Biochemist: The target is a GST C-terminal domain-containing protein from Schizophora: MNREHLTGEYRDKVTRFKKVPALTDHNLQLSESVAMFRHLIRENIIPEHWYPRKNFGRSRIDEFLEWRQRNLGLASTDYFQQKWLVPYLQKRQPNENAVNMAEKQLNHTLNEFEQLFLHSKGFMIGDNISYADLLAICEVDQPKHIGFNPFIHRPKLDRWYKMCLLEFPPSRN

The starting design is a 71-residue minibinder: QDEEEEEVERVYEEMIEEVEEEVEELAKGADNEEEIEAVINLFAKLRQFLRVFYYLALFIAKKRRKEEEKQ

Predicted structure:
Amino acid sequence: MNREHLTGEYRDKVTRFKKVPALTDHNLQLSESVAMFRHLIRENIIPEHWYPRKNFGRSRIDEFLEWRQRNLGLASTDYFQQKWLVPYLQKRQPNENAVNMAEKQLNHTLNEFEQLFLHSKGFMIGDNISYADLLAICEVDQPKHIGFNPFIHRPKLDRWYKMCLLEFPPSRN
Amino acid sequence: QDEEEEEVERVYEEMIEEVEEEVEELAKGADNEEEIEAVINLFAKLRQFLRVFYYLALFIAKKRRKEEEKQ
């Protein structure tokens, strides 16, 4: 098997994804998400509240970005890998113990996410949706797409998720 | 009015299906556990990246539709 074939095809797929029509009119690089948001704000394509400089908004977004790497993001990806991706690629049933461990970690980090970053009203940083909300909803969606219910005993998460969907309606999901 | 939003959804669905097919083919070509792990990690990053762009593209499309409705 040719390892260069594996990396070359991934790079081609990434290049193809960078050409999504809504984001390609300025030749944006998908690998630079913060730079992408700054560019879109500068061009008046999206409002500044997506990555705000005022009222410590950028610092609060950055706090979530640091926390999620080893918490929500890691747990969401691990659950998705153990429950679906690895079994799918290996043509095998999921490892029940690994799935159970991943599920426990996912529930724990979702409890922390709700307690630390979600409020009774509004979005994560205030009254407006921001990059933190966008990334968080993607990380909640990943396990949800394969059947995990993130809302059990998490009413703030449920309310917040529904608010985010009003910004992106409607999708098949 | 929903044409741009439907196009964004259609493009996303096509892209995710293409990624899933390519990941399956790359996994068949992997020679060891290290290569399999690399494929798994790259797929997870690509999938998350696609979702970020999907949601952002939907937001942009919805905002353009609302601006057109005000005119």

How does it sit?

Structural biologist: Its two helices have no reliably placed position on the target. All structures and binding effects here are computed, not measured. Each candidate is compared with the baseline, the best binder so far.

Biochemist: True or false: E22H+Y55V weakens predicted binding.

Structural biologist: True. Helix 1 loses an acid and helix 2 an aromatic ring, but with neither design convincingly docked, the cause is unclear.

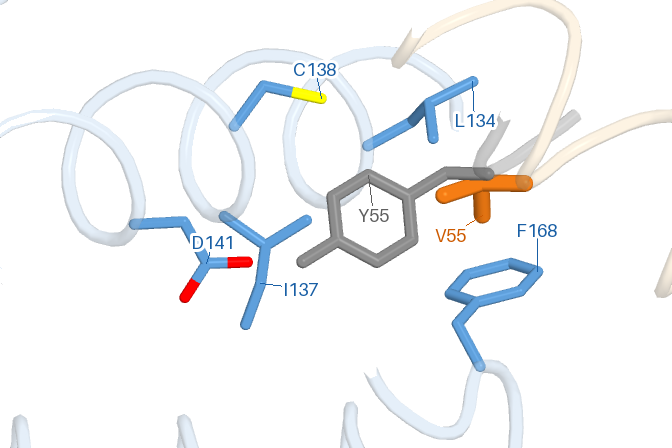
Y55V near target Leu134, Cys138 and Asp141, with the old side chain gray, the new orange and target residues blue. Here and below, any dashes link polar atoms that lie close in one sampled model; only those that persist from model to model count as bonds in the text.

Biochemist: Does R47H improve or worsen predicted binding?

Structural biologist: Neither. The shorter histidine on helix 2 finds no consistent partner, and the baseline stands.

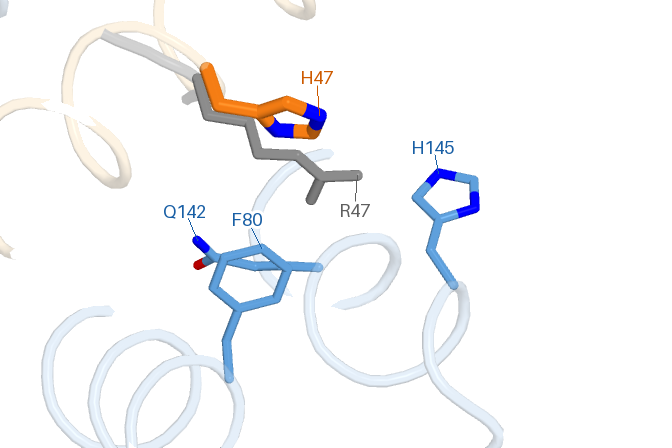
R47H near target Phe80, Gln142 and His145.

Biochemist: How would you characterise the impact of R47V+L56Y on the bound state?

Structural biologist: It is predicted to be destabilised. Helix 2 loses a charge and gains a ring, but the placement remains too uncertain to blame either.

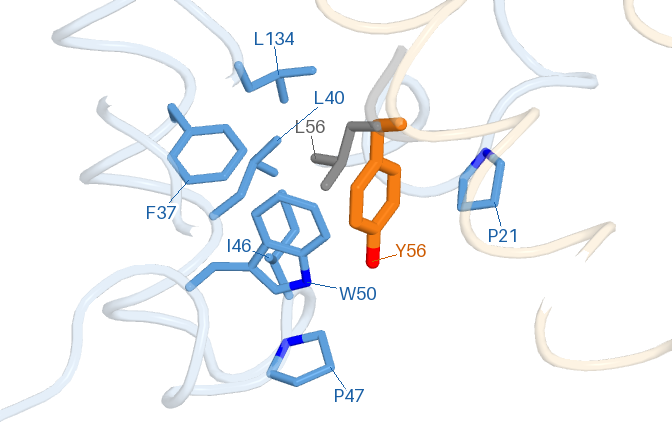
L56Y near target Phe37, Ile46 and Trp50.

Biochemist: How would E9L+F49M alter engagement with the target?

Structural biologist: Modelled engagement weakens. Leucine replaces a helix 1 acid and flexible methionine a helix 2 ring, again without dependable contacts to interpret.

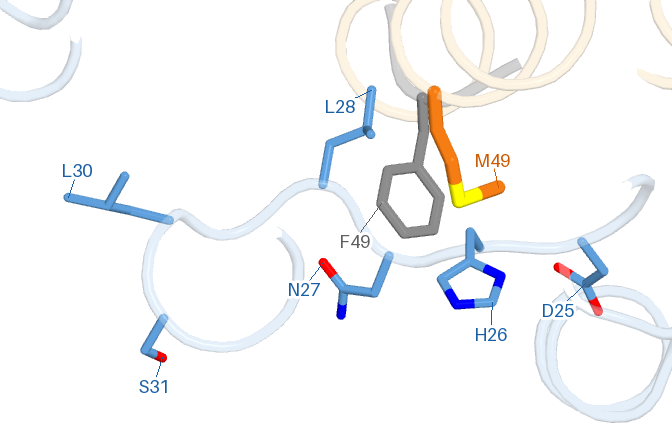
F49M near target Leu28, Leu30 and Ser31.

Biochemist: True or false: L26M+K62P makes a weaker binder.

Structural biologist: True, as predicted. Docking stays unresolved. Proline may disrupt helix 2, though the helix 1 methionine could also contribute.

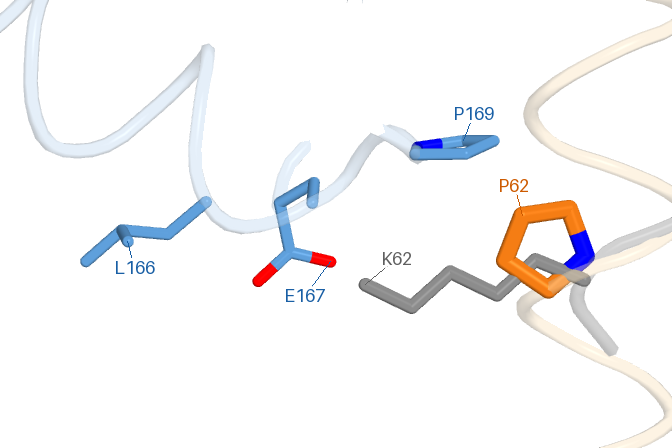
K62P near target Leu166, Glu167 and Pro169.

Biochemist: Can you tell me whether L42D helps or hurts?

Structural biologist: It improves predicted binding and becomes the baseline. The helix 2 aspartate has no persistent contact, so the gain is unexplained; removing a greasy side chain might discourage competing orientations.

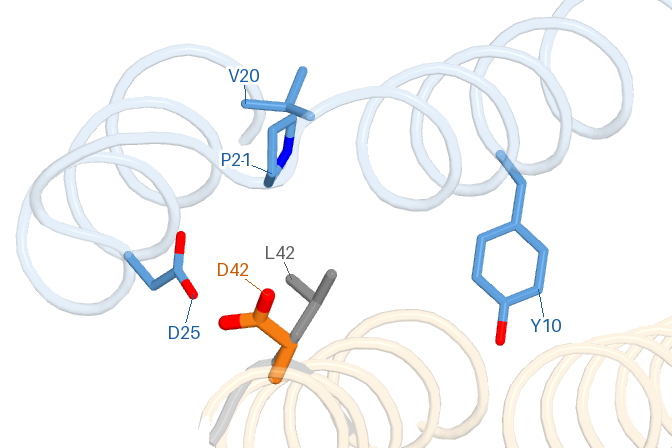
L42D near target Tyr10, Pro21 and Asp25.

Biochemist: What does Q48D do to the bound state?

Structural biologist: It destabilises it in the prediction. Gln48 on helix 2 rests against target Cys138; with aspartate, the docking becomes uncertain. A negative charge may be unwelcome so near target Glu139.

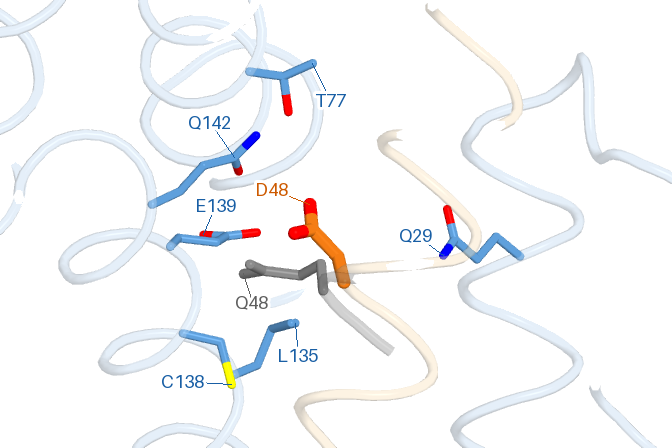
Q48D near target Cys138, Glu139 and Gln142.

Biochemist: How would F59W affect engagement?

Structural biologist: Predicted engagement strengthens greatly, and we keep it. Phe59 on helix 2 touches target Ile46 and Trp50. Tryptophan retains Trp50, reaches target Pro47, His49, Glu167 and Phe168, and hydrogen-bonds to Glu167. Its larger ring, with an NH donor, probably fills this site better. The binder also gains contacts along the target's tail, while losing a salt bridge to target Arg11.

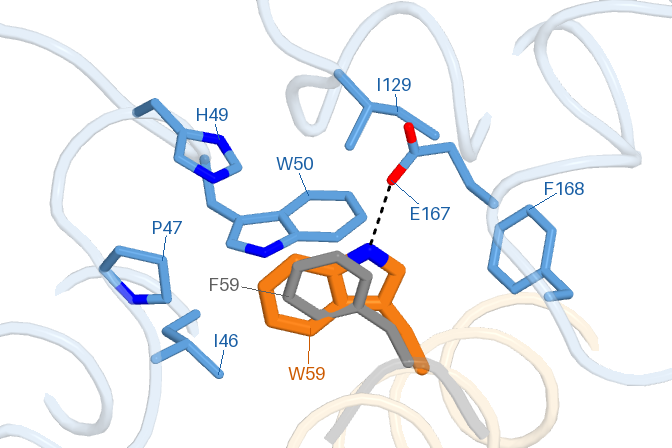
F59W near target Pro47, His49, Trp50, Glu167 and Phe168.

Biochemist: True or false: A44V+Q48I weakens binding.

Structural biologist: False, predicted binding strengthens, and both carry forward. On helix 2, Ala44 only grazes target Thr77 and Gln81, whereas valine sits against Thr77 and Phe80. Ile48 keeps target Cys138 and adds Glu139 and Gln142. Extra nonpolar packing plausibly helps, but the credit can't be divided.

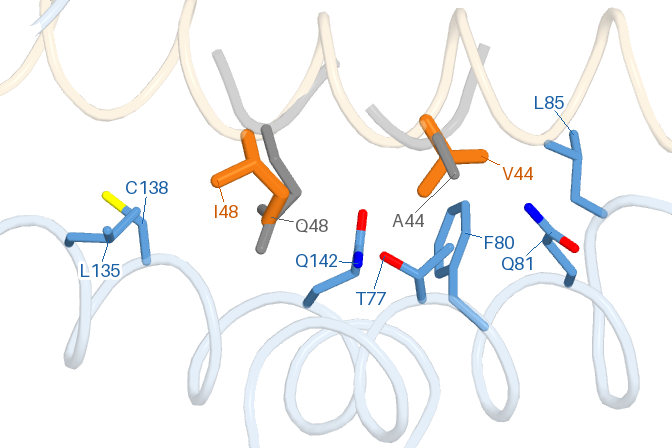
A44V+Q48I near target Thr77, Phe80, Cys138 and Gln142.

Biochemist: Does V52M+Y55R improve or worsen binding?

Structural biologist: The prediction is far worse. Binder Val52 nestles among target Phe37, Tyr131, Leu134, Leu135 and Cys138; methionine loses Phe37. One helical turn along, arginine trades tyrosine's hydrogen bond to target Asp141 for a salt bridge, and gives up target Ile137 and Cys138. Either change could spoil the hydrophobic fit.

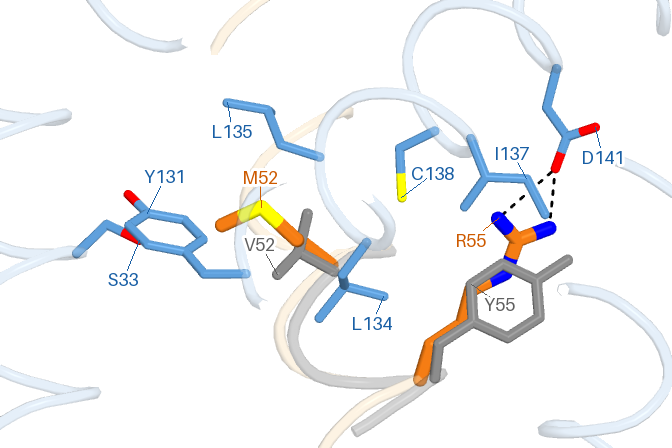
V52M+Y55R near target Tyr131, Leu134, Cys138 and Asp141.

Biochemist: How would you describe the impact of M15S+D42S?

Structural biologist: The modelled bound state is destabilised. Met15 on helix 1 lies against target Val14, and binder Asp42 now meets target Thr24. Both serines merely brush those surfaces, suggesting they are too small. Several helix 1 contacts with the target's tail also disappear.

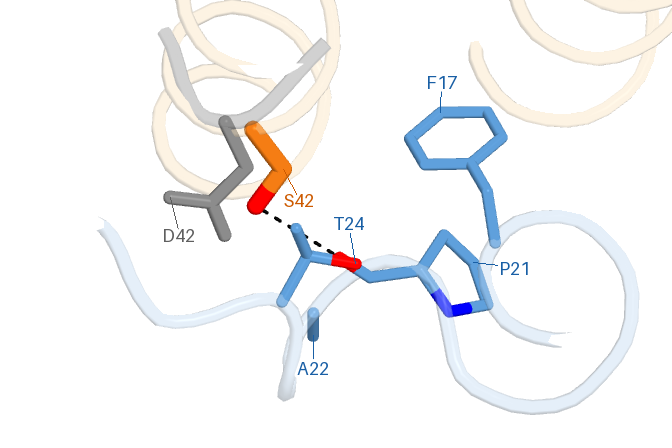
D42S near target Ala22 and Thr24.

Biochemist: What would E5Y+R64E do to engagement?

Structural biologist: Predicted engagement is essentially unchanged, so the baseline stays. Binder residue 5 leans on target Pro169 either way. Residue 64, late in helix 2, goes from skimming target Ile45 to skimming Asn2 and Arg3, probably too peripheral for its charge to matter.

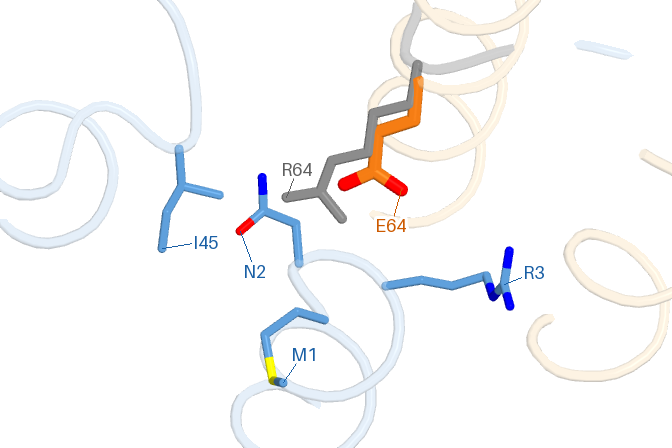
R64E near target Asn2, Arg3 and Ile45.

Biochemist: True or false: I36F+Y55R makes a weaker binder.

Structural biologist: False, it is predicted to be stronger and becomes the baseline. Ile36 on helix 2 has no stable partner, while phenylalanine reaches target Val86, Leu89 and Gln90. Arg55 again replaces tyrosine's hydrogen bond with a salt bridge to target Asp141. That makes V52M the likelier cause of the earlier drop, although Phe36 could be masking a cost from arginine.

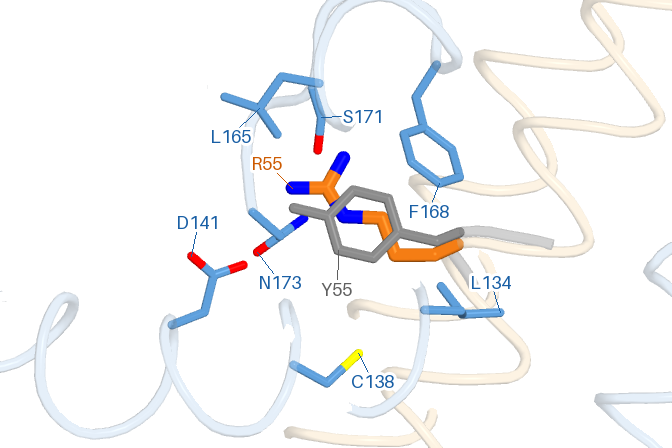
Y55R near target Leu134, Asp141 and Phe168.

Biochemist: Can you tell me whether A38D helps or hurts?

Structural biologist: Neither; it looks neutral in the prediction and isn't kept. This helix 2 position has no lasting target contact with either side chain.

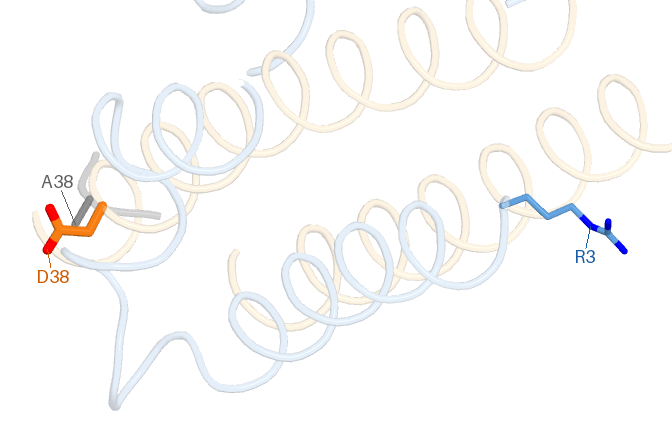
A38D near target Arg3.

Biochemist: How would you characterise the effect of I40V on the bound state?

Structural biologist: Predicted stability barely shifts, and isoleucine stays. On helix 2, it touches target Gln81, Leu85 and Leu89; the smaller valine touches Gln81 and Val86. New contacts elsewhere, including binder Ala27 against target Leu89, may compensate.

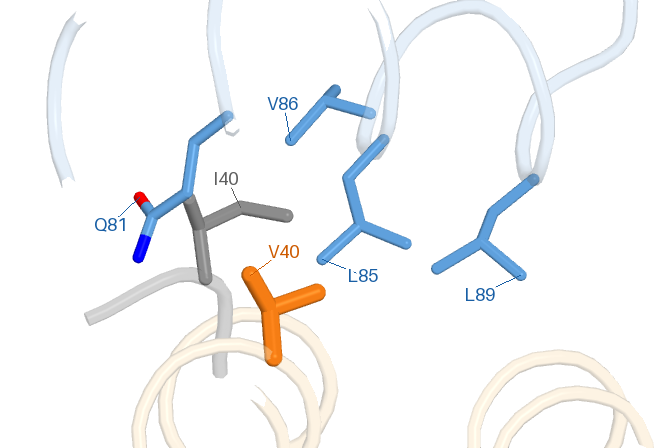
I40V near target Gln81, Leu85, Val86 and Leu89.

Biochemist: How would E18S alter engagement?

Structural biologist: It leaves computed engagement about the same. Neither residue at this helix 1 position holds on to the target, and the baseline stands.

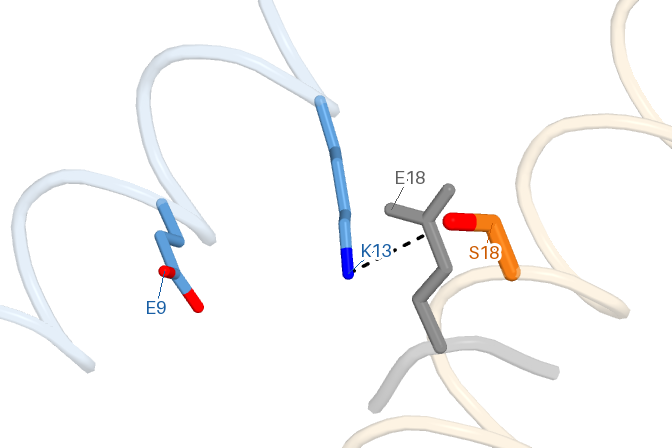
E18S near target Glu9 and Lys13.

Biochemist: True or false: E5D+E9N weakens binding.

Structural biologist: False; predicted binding hardly moves, and neither is kept. On helix 1, Asp5 preserves the contact with target Pro169. Asn9 still touches target Arg172 but loses glutamate's hydrogen bonds to that residue's backbone and to Asn173, suggesting those bonds contribute little.

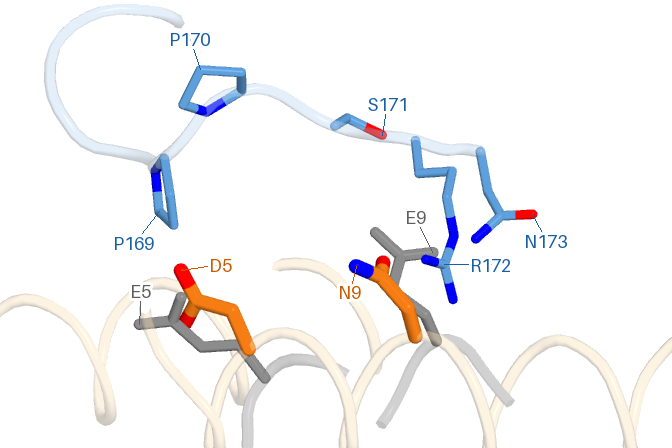
E5D+E9N near target Pro169, Arg172 and Asn173.

Biochemist: Which design comes out best overall?

Structural biologist: The one carrying I36F+L42D+A44V+Q48I+Y55R+F59W: QDEEEEEVERVYEEMIEEVEEEVEELAKGADNEEEFEAVINDFVKLRIFLRVFYRLALWIAKKRRKEEEKQ

Its predicted binding is far better than the start's, and its interface is modelled with confidence.

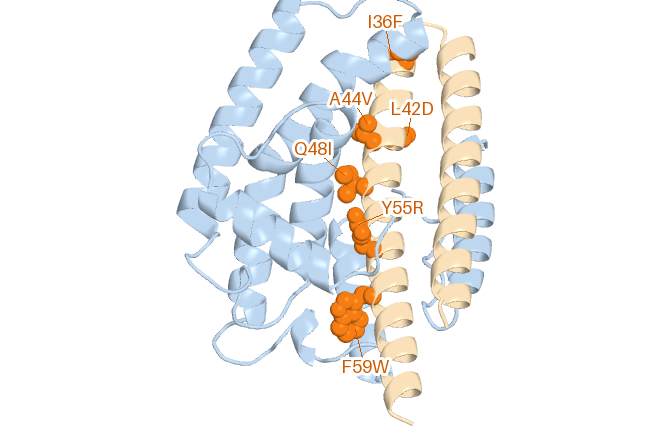
The final complex, with the target pale blue, the binder pale orange and side chains that differ from the start as orange spheres.

Biochemist: So what does this target want from a binder?

Structural biologist: The predictions favor a largely hydrophobic face on helix 2. The clearest preference is tryptophan at binder position 59, against target Trp50 and Phe168 and hydrogen-bonded to Glu167. Compact Val52 fits among target Phe37, Leu134 and Leu135. Branched Val44 and Ile48 are favored as a pair, covering target Thr77, Glu139 and Gln142. So are Phe36, on the target's Val86 and Leu89 patch, and Arg55, which joins binder Arg51 in pairing with target Asp141. Position 42 does better with aspartate than leucine, for unclear reasons.

Helix 1 adds support through Met15 on target Val14, while binder positions 5, 9, 18, 38, 40 and 64 tolerate the substitutions tried. The predictions argue against aspartate at 48 and, less certainly because they come with other changes, methionine at 52, proline at 62, and serines at 15 and 42.